Interviewer: The target is human Hikeshi: MFGCLVAGRLVQTAAQQVAEDKFVFDLPDYESINHVVVFMLGTIPFPEGMGGSVYFSYPDSNGMPVWQLLGFVTNGKPSAIFKISGLKSGEGSQHPFGAMNIVRTPSVAQIGISVELLDSMAQQTPVGNAAVSSVDSFTQFTQKMLDNFYNFASSFAVSQAQMTPSPSEMFIPANVVLKWYENFQRRLAQNPLFW

The starting minibinder is: SDREELIELAERAALQLEQALQWLAEGDKEFAKYMIETAIALLREIEELATTPEEEEIVEQAIEAAQEALQLLEQGKPDEVEEILQEAIELLEELIQ

Predicted starting complex, target first:
Amino acid sequence: MFGCLVAGRLVQTAAQQVAEDKFVFDLPDYESINHVVVFMLGTIPFPEGMGGSVYFSYPDSNGMPVWQLLGFVTNGKPSAIFKISGLKSGEGSQHPFGAMNIVRTPSVAQIGISVELLDSMAQQTPVGNAAVSSVDSFTQFTQKMLDNFYNFASSFAVSQAQMTPSPSEMFIPANVVLKWYENFQRRLAQNPLFW
Amino acid sequence: SDREELIELAERAALQLEQALQWLAEGDKEFAKYMIETAIALLREIEELATTPEEEEIVEQAIEAAQEALQLLEQGKPDEVEEILQEAIELLEELIQ
Repeated sequence: MFGCLVAGRLVQTAAQQVAEDKFVFDLPDYESINHVVVFMLGTIPFPEGMGGSVYFSYPDSNGMPVWQLLGFVTNGKPSAIFKISGLKSGEGSQHPFGAMNIVRTPSVAQIGISVELLDSMAQQTPVGNAAVSSVDSFTQFTQKMLDNFYNFASSFAVSQAQMTPSPSEMFIPANVVLKWYENFQRRLAQNPLFW
Repeated sequence: SDREELIELAERAALQLEQALQWLAEGDKEFAKYMIETAIALLREIEELATTPEEEEIVEQAIEAAQEALQLLEQGKPDEVEEILQEAIELLEELIQ
């Protein structure tokens, strides 16, 4: 099974399975996204001799889907970071999703993962420099995500004097956010690949 | 023309070998092997199109280097694989000129 992560968003772990070997994640508000992380969940590997081709799809000016090959995930490289901010006007790639009856909301992009033979994958050419180097880029992306989360959550911290008396509102003590941040940074420094 | 087709195949083969180097650097020896094998298939097509002794010698050397890279990869000698693949890429660049 696969996961999909965008900085500042909840991780997606429930891909829509559109075929036995094809999985899709929806990306709303895709124009604000610069990078996407695709990774394998748990310890379930690809079958021997197989891997995953990762595609990005967005609607063109006519509302028709355009699919572009971003790159690959394999048992040897089970996670990858893809830059998508520059892809919105590119030409489509050949892709395995065109004959599928995939339900799509207009204006929402998608990440498609197709499980394929490694031999077939090796003959495909990803668009541009969408793939980013695995360890250094992953660490940089994760650090930016952590900084973003800390700054975002800290902007909502309220003093006791500023709290509203509404019983339906819930508050997070600011020190919980700091504890999470410090613990996550320590774990990342000890093992950049602990995910 | 045959020369134009040869150049296009040589550019594709060089791209495959560059990708193999990148996947080796990422630690995926198996996927890198498939990329080298794809490059060899392209080199065999180039061999059929070569019309001058210079082209024939260059492509033959490139095939030998790529095949040696596969052997070295099997032997677990990654520094030597990287060096040999870079030699093959340089041969393809010469062929394109």

Designer: All structures and outcomes here come from comparing computed predictions, and none is measured.

Interviewer: A41H replaces the binder's Ala41, which sits on helix 2 and has no stable contact with the target. Is this variant predicted to bind more tightly than the starting design?

Designer: No, less tightly. It has no reliable binding pose, so the contacts cannot explain why.

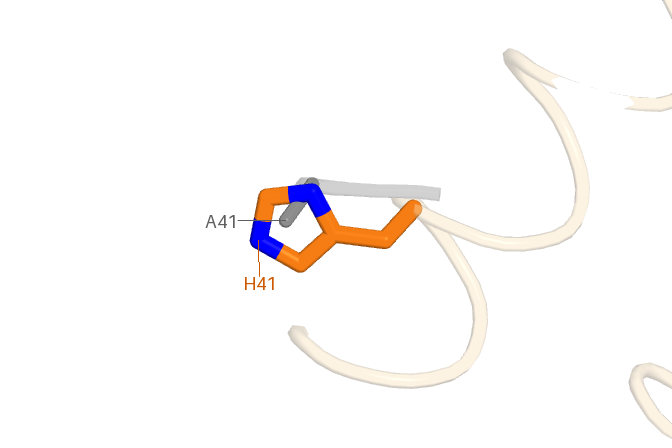
A41H, with the old side chain gray and the new one orange; target residues are blue in close-ups, but none is near enough here. Dashes in these pictures mark polar contacts in a single prediction; the text follows the consensus of the predictions, so the two can differ.

Interviewer: A41Q puts glutamine in place of that same alanine. Would it bind less well than the running best?

Designer: No, it is predicted to bind about as well, so the starting design stays. Gln41 finds no lasting partner either. Elsewhere, binder Ala25 and Glu26 reach target Val135 and Ser134, with no evident benefit.

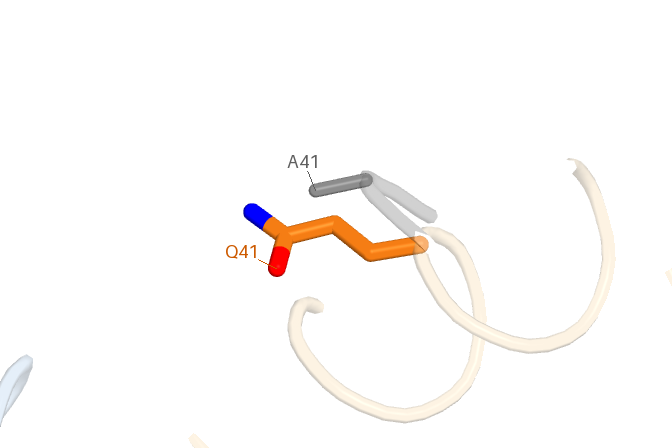
A41Q, with no target residue close enough to draw.

Interviewer: On helix 1, binder Glu26 rests against target Lys77. Gain, loss or no change from E26Y?

Designer: A large predicted loss, with no dependable pose. An acidic side chain probably suits the positive lysine better than a bulky, neutral ring does.

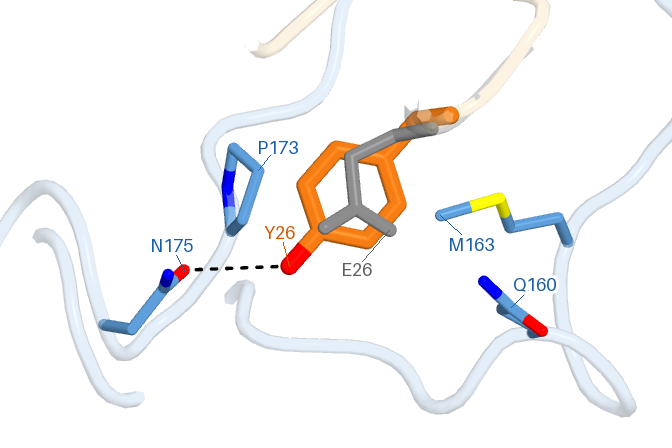
E26Y, with the old binder overlaid on the new pose, beside target Gln160, Met163, Pro173 and Asn175.

Interviewer: A41R gives the binder's unengaged Ala41 a long, positive side chain. Would this variant outcompete the running best?

Designer: Yes, the prediction suggests it would, and A41R is carried forward. Arg41 forms a salt bridge with target Asp119. Reach and charge together likely matter, since neither glutamine nor histidine, both shorter and largely neutral, helps here.

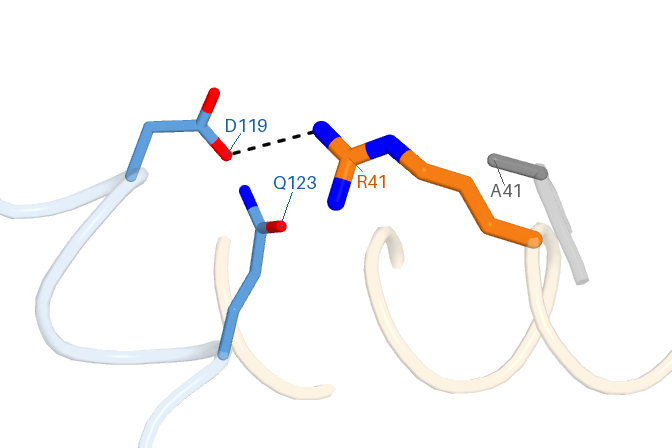
A41R with target Asp119 and Gln123.

Interviewer: Binder Met35, on helix 2, touches target Ala122. Is the predicted effect of M35F on affinity positive, negative or null?

Designer: Strongly negative. The binder no longer docks convincingly. A rigid ring may not fit the space that flexible methionine occupies against the target helix.

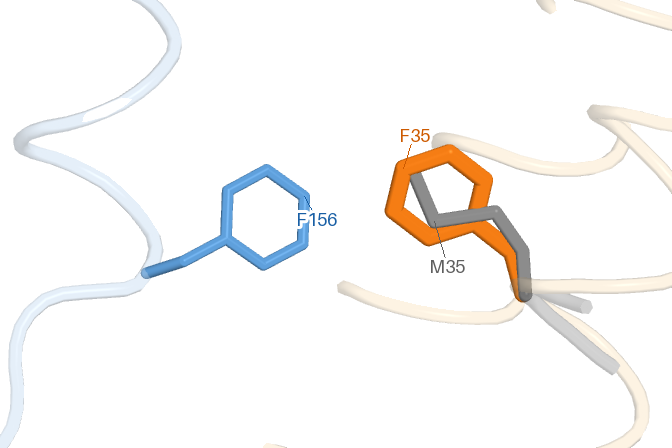
M35F, with the old binder overlaid on the new pose, beside target Phe156.

Interviewer: The binder's loop residue Asp28 hydrogen-bonds to target Thr74 and lies against Gly76. Does the D28N variant bind more tightly than the running best?

Designer: No, it is predicted to bind far less tightly, and its placement is uncertain. Asparagine is similar in size, so the site probably depends on the carboxylate's charge or its ability to accept hydrogen bonds.

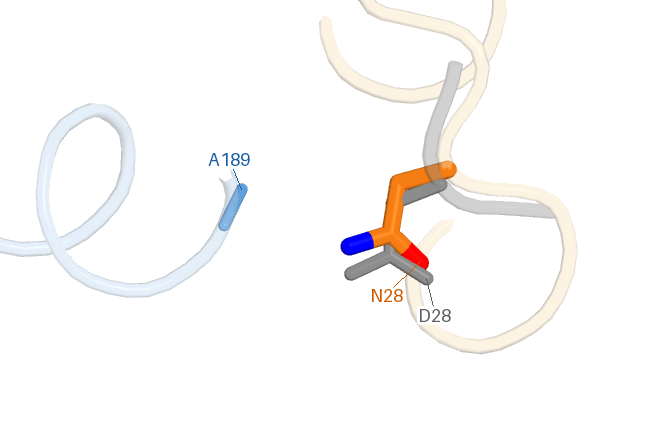
D28N, with the old binder overlaid on the new pose, beside target Ala189.

Interviewer: M35I changes the binder methionine that touches target Ala122. Would this variant bind less well?

Designer: No, it is expected to bind slightly better, and it becomes the running best. Ile35 still meets Ala122, though binder Glu26 loses a hydrogen bond to target Ser134. A compact aliphatic group may fit where phenylalanine does not, but the contacts don't explain the edge over methionine.

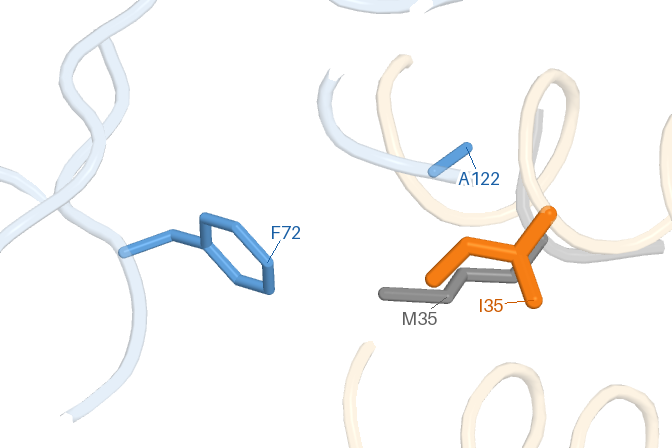
M35I with target Phe72 and Ala122.

Interviewer: Binder Gln16, on helix 1, hydrogen-bonds to the backbone of target Ala122, while binder Asp28 engages target Thr74 and Gly76. Gain, loss or no change from Q16F/D28Q?

Designer: A large predicted loss, without a trustworthy pose. Phenylalanine's side chain cannot make that hydrogen bond, and glutamine removes the loop residue's charge. Either could be responsible.

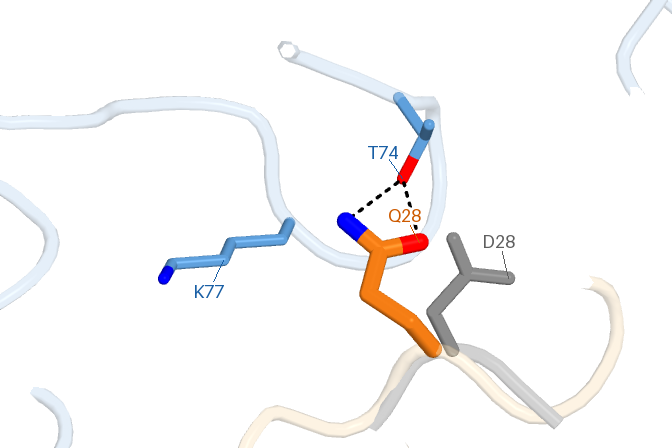
D28Q, with the old binder overlaid on the new pose, beside target Thr74 and Lys77.

Interviewer: Q16V/F31I changes that same Gln16 along with the binder's Phe31, which reaches from helix 2 to target Phe72, Thr74, Leu118, Met121 and Ala122. Would it outcompete the running best?

Designer: No, it is predicted to lose by a wide margin, and no clear binding mode emerges. Isoleucine probably underfills that largely hydrophobic patch, and valine offers no side-chain hydrogen bond, but their effects cannot be separated.

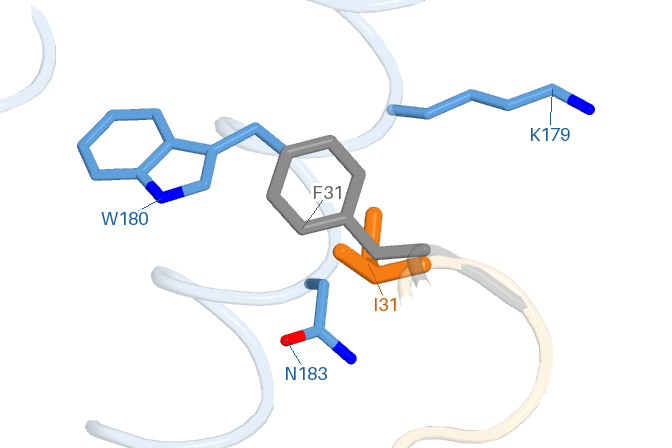
F31I, with the old binder overlaid on the new pose, beside target Lys179, Trp180 and Asn183.

Interviewer: D28H/F31V replaces the binder's Asp28 and Phe31, which both touch target Thr74. Is the computed effect on affinity positive, negative or null?

Designer: Strongly negative. The binder cannot be placed with confidence, plausibly because it gives up both a polar anchor and a broad packing surface.

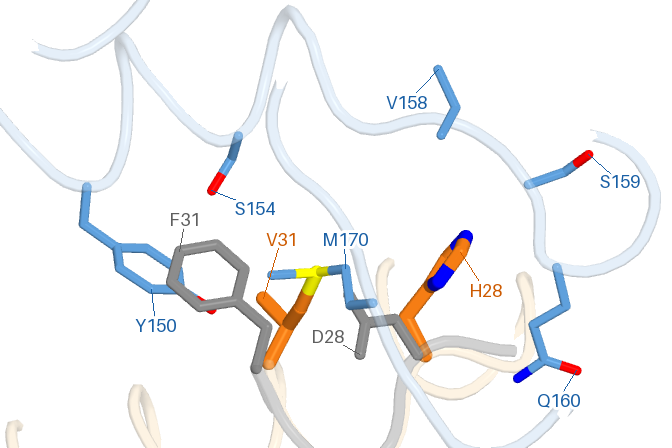
D28H/F31V, with the old binder overlaid on the new pose, near target Tyr150, Ser154, Val158 and Met170.

Interviewer: Binder Gln16 bonds to the backbone of target Ala122, and binder Glu26 has a salt bridge with target Lys77. Is the Q16K/E26D variant predicted to bind more tightly?

Designer: Yes, more tightly, and both substitutions are kept. Lys16 hydrogen-bonds to the target backbone at Gln124 as well as Ala122, while Asp26 preserves the packing and salt bridge with Lys77. Lysine's amino group suits backbone carbonyls, which may explain the gain, though neither substitution is tested alone.

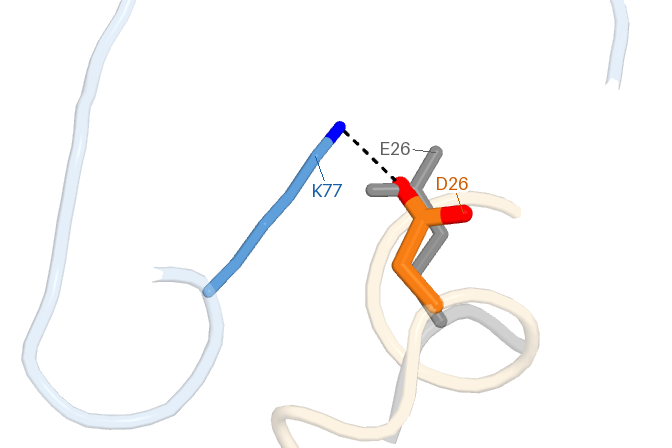
E26D with target Lys77.

Interviewer: On helix 1, binder Gln19 only grazes target Thr125 and Pro126. Q19I/D28Q replaces it along with Asp28, the partner of target Thr74 and Gly76. Would this variant bind less well?

Designer: Yes, far less well in the prediction. Ile19 remains peripheral, and Gln28 bonds to the backbone of target Gly76 instead of Thr74. Binder Leu15 and Lys16 gain contacts, but Asp26, Glu30 and Phe31 lose some packing. The longer, neutral residue at 28 may shift the interface, in keeping with the poor result for D28N.

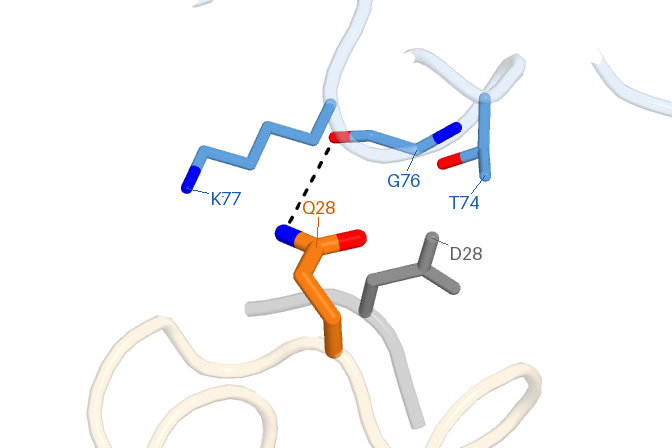
D28Q with target Thr74, Gly76 and Lys77.

Interviewer: Binder Asp26 pairs with target Lys77, and binder Ile35 sits against target Ala122. Gain, loss or no change from D26E/I35G?

Designer: A large predicted loss, leaving the pose in doubt. Earlier variants tolerate glutamate at 26, so glycine is the likelier cause, as it removes a packing side chain and can destabilize a helix. This pair does not prove that, however.

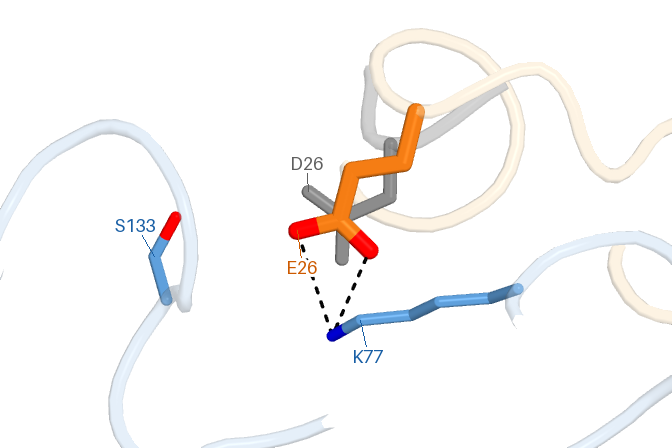
D26E with target Lys77 and Ser133.

Interviewer: Q19I/F31M changes the binder's peripheral Gln19 and its Phe31, which sits on the patch around target Phe72. Would it outcompete the running best?

Designer: No, it is expected to lose heavily. Ile19 makes no consistent contact. Met31 reaches target Phe72, Leu118, Met121 and Ala122 but misses Thr74. A flexible chain may be a poor replacement for a flat ring, although Q19I could contribute too.

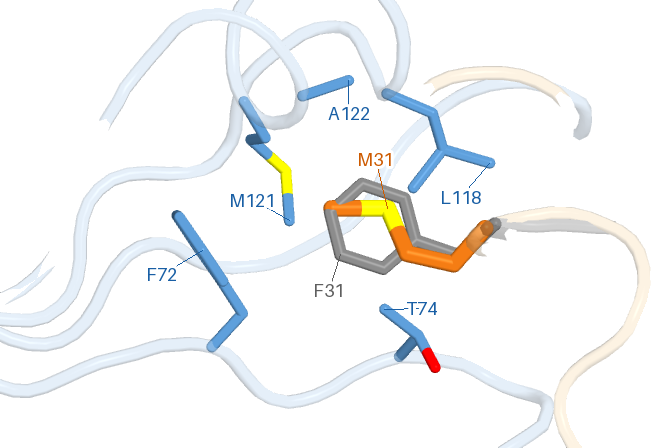
F31M with target Phe72, Thr74, Leu118, Met121 and Ala122.

Interviewer: Q19M/T38Y replaces that lightly engaged Gln19 and the binder's Thr38, which touches target Ala122 and Gln123 from helix 2. Is the predicted effect on affinity positive, negative or null?

Designer: Positive, making this the running best. Met19 reaches target Phe72, Tyr38 lies against target Gln123, and binder Glu37 is no longer close to the like-charged target Asp119. Added hydrophobic packing and reduced repulsion may both help, but neither substitution can take sole credit.

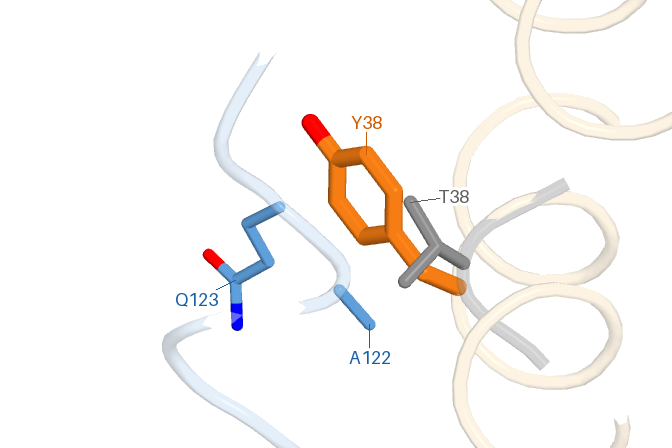
T38Y with target Ala122 and Gln123.

Interviewer: Binder Tyr34, on helix 2, covers target Leu118 and Asp119. Is the Y34W variant predicted to bind more tightly?

Designer: No, slightly less tightly, so tyrosine stays. Trp34 touches the same residues. Binder Gln22 gains contact with target Val132, while binder Lys16 loses its packing against target Gln123. These shifts don't clearly explain the small decline.

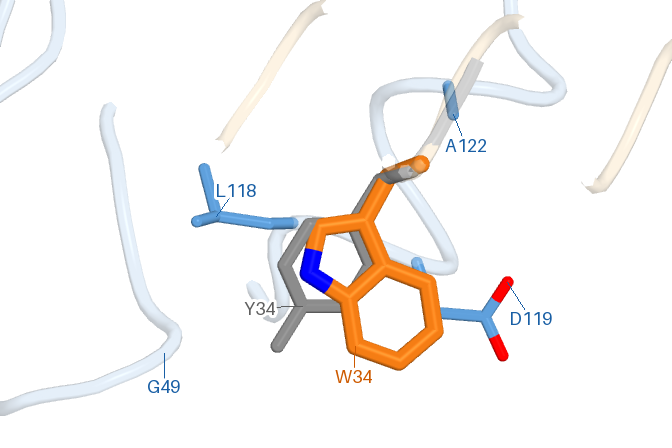
Y34W with target Gly49, Leu118, Asp119 and Ala122.

Interviewer: Which design ranks best overall?

Designer: The one carrying Q16K/Q19M/E26D/M35I/T38Y/A41R, which is predicted to bind far better than the start, with a confidently modelled interface. Its sequence is: SDREELIELAERAALKLEMALQWLADGDKEFAKYIIEYAIRLLREIEELATTPEEEEIVEQAIEAAQEALQLLEQGKPDEVEEILQEAIELLEELIQ

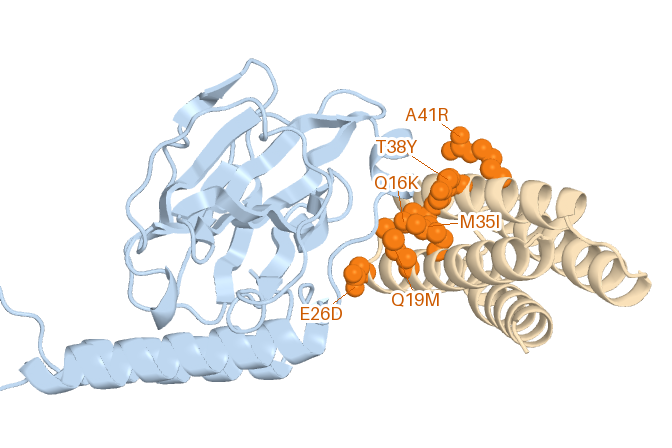
The final complex, with the target pale blue, the binder pale orange and side chains that differ from the start as orange spheres.

Interviewer: What does this target want from a binder?

Designer: The predictions favor hydrophobic cover across the target's Phe72 and Thr74 and its helix from Leu118 to Gln123. In the binder, that means an aromatic Phe31 at the center, with Trp23 and Met19 against target Phe72, and Tyr34, a compact Ile35 and Tyr38 along the target helix.

Around that core, they favor matched polar partners. Binder Asp28 bonds to target Thr74, an acid at 26 pairs with target Lys77, Arg41 reaches target Asp119, and a donor such as Lys16 meets the target backbone.

They disfavor aromatic bulk at binder positions 26 and 35, histidine at 41 and, mildly, tryptophan at 34. Every variant that replaces Asp28 fares far worse, even with asparagine. The same holds for Phe31, although that evidence comes only from paired substitutions.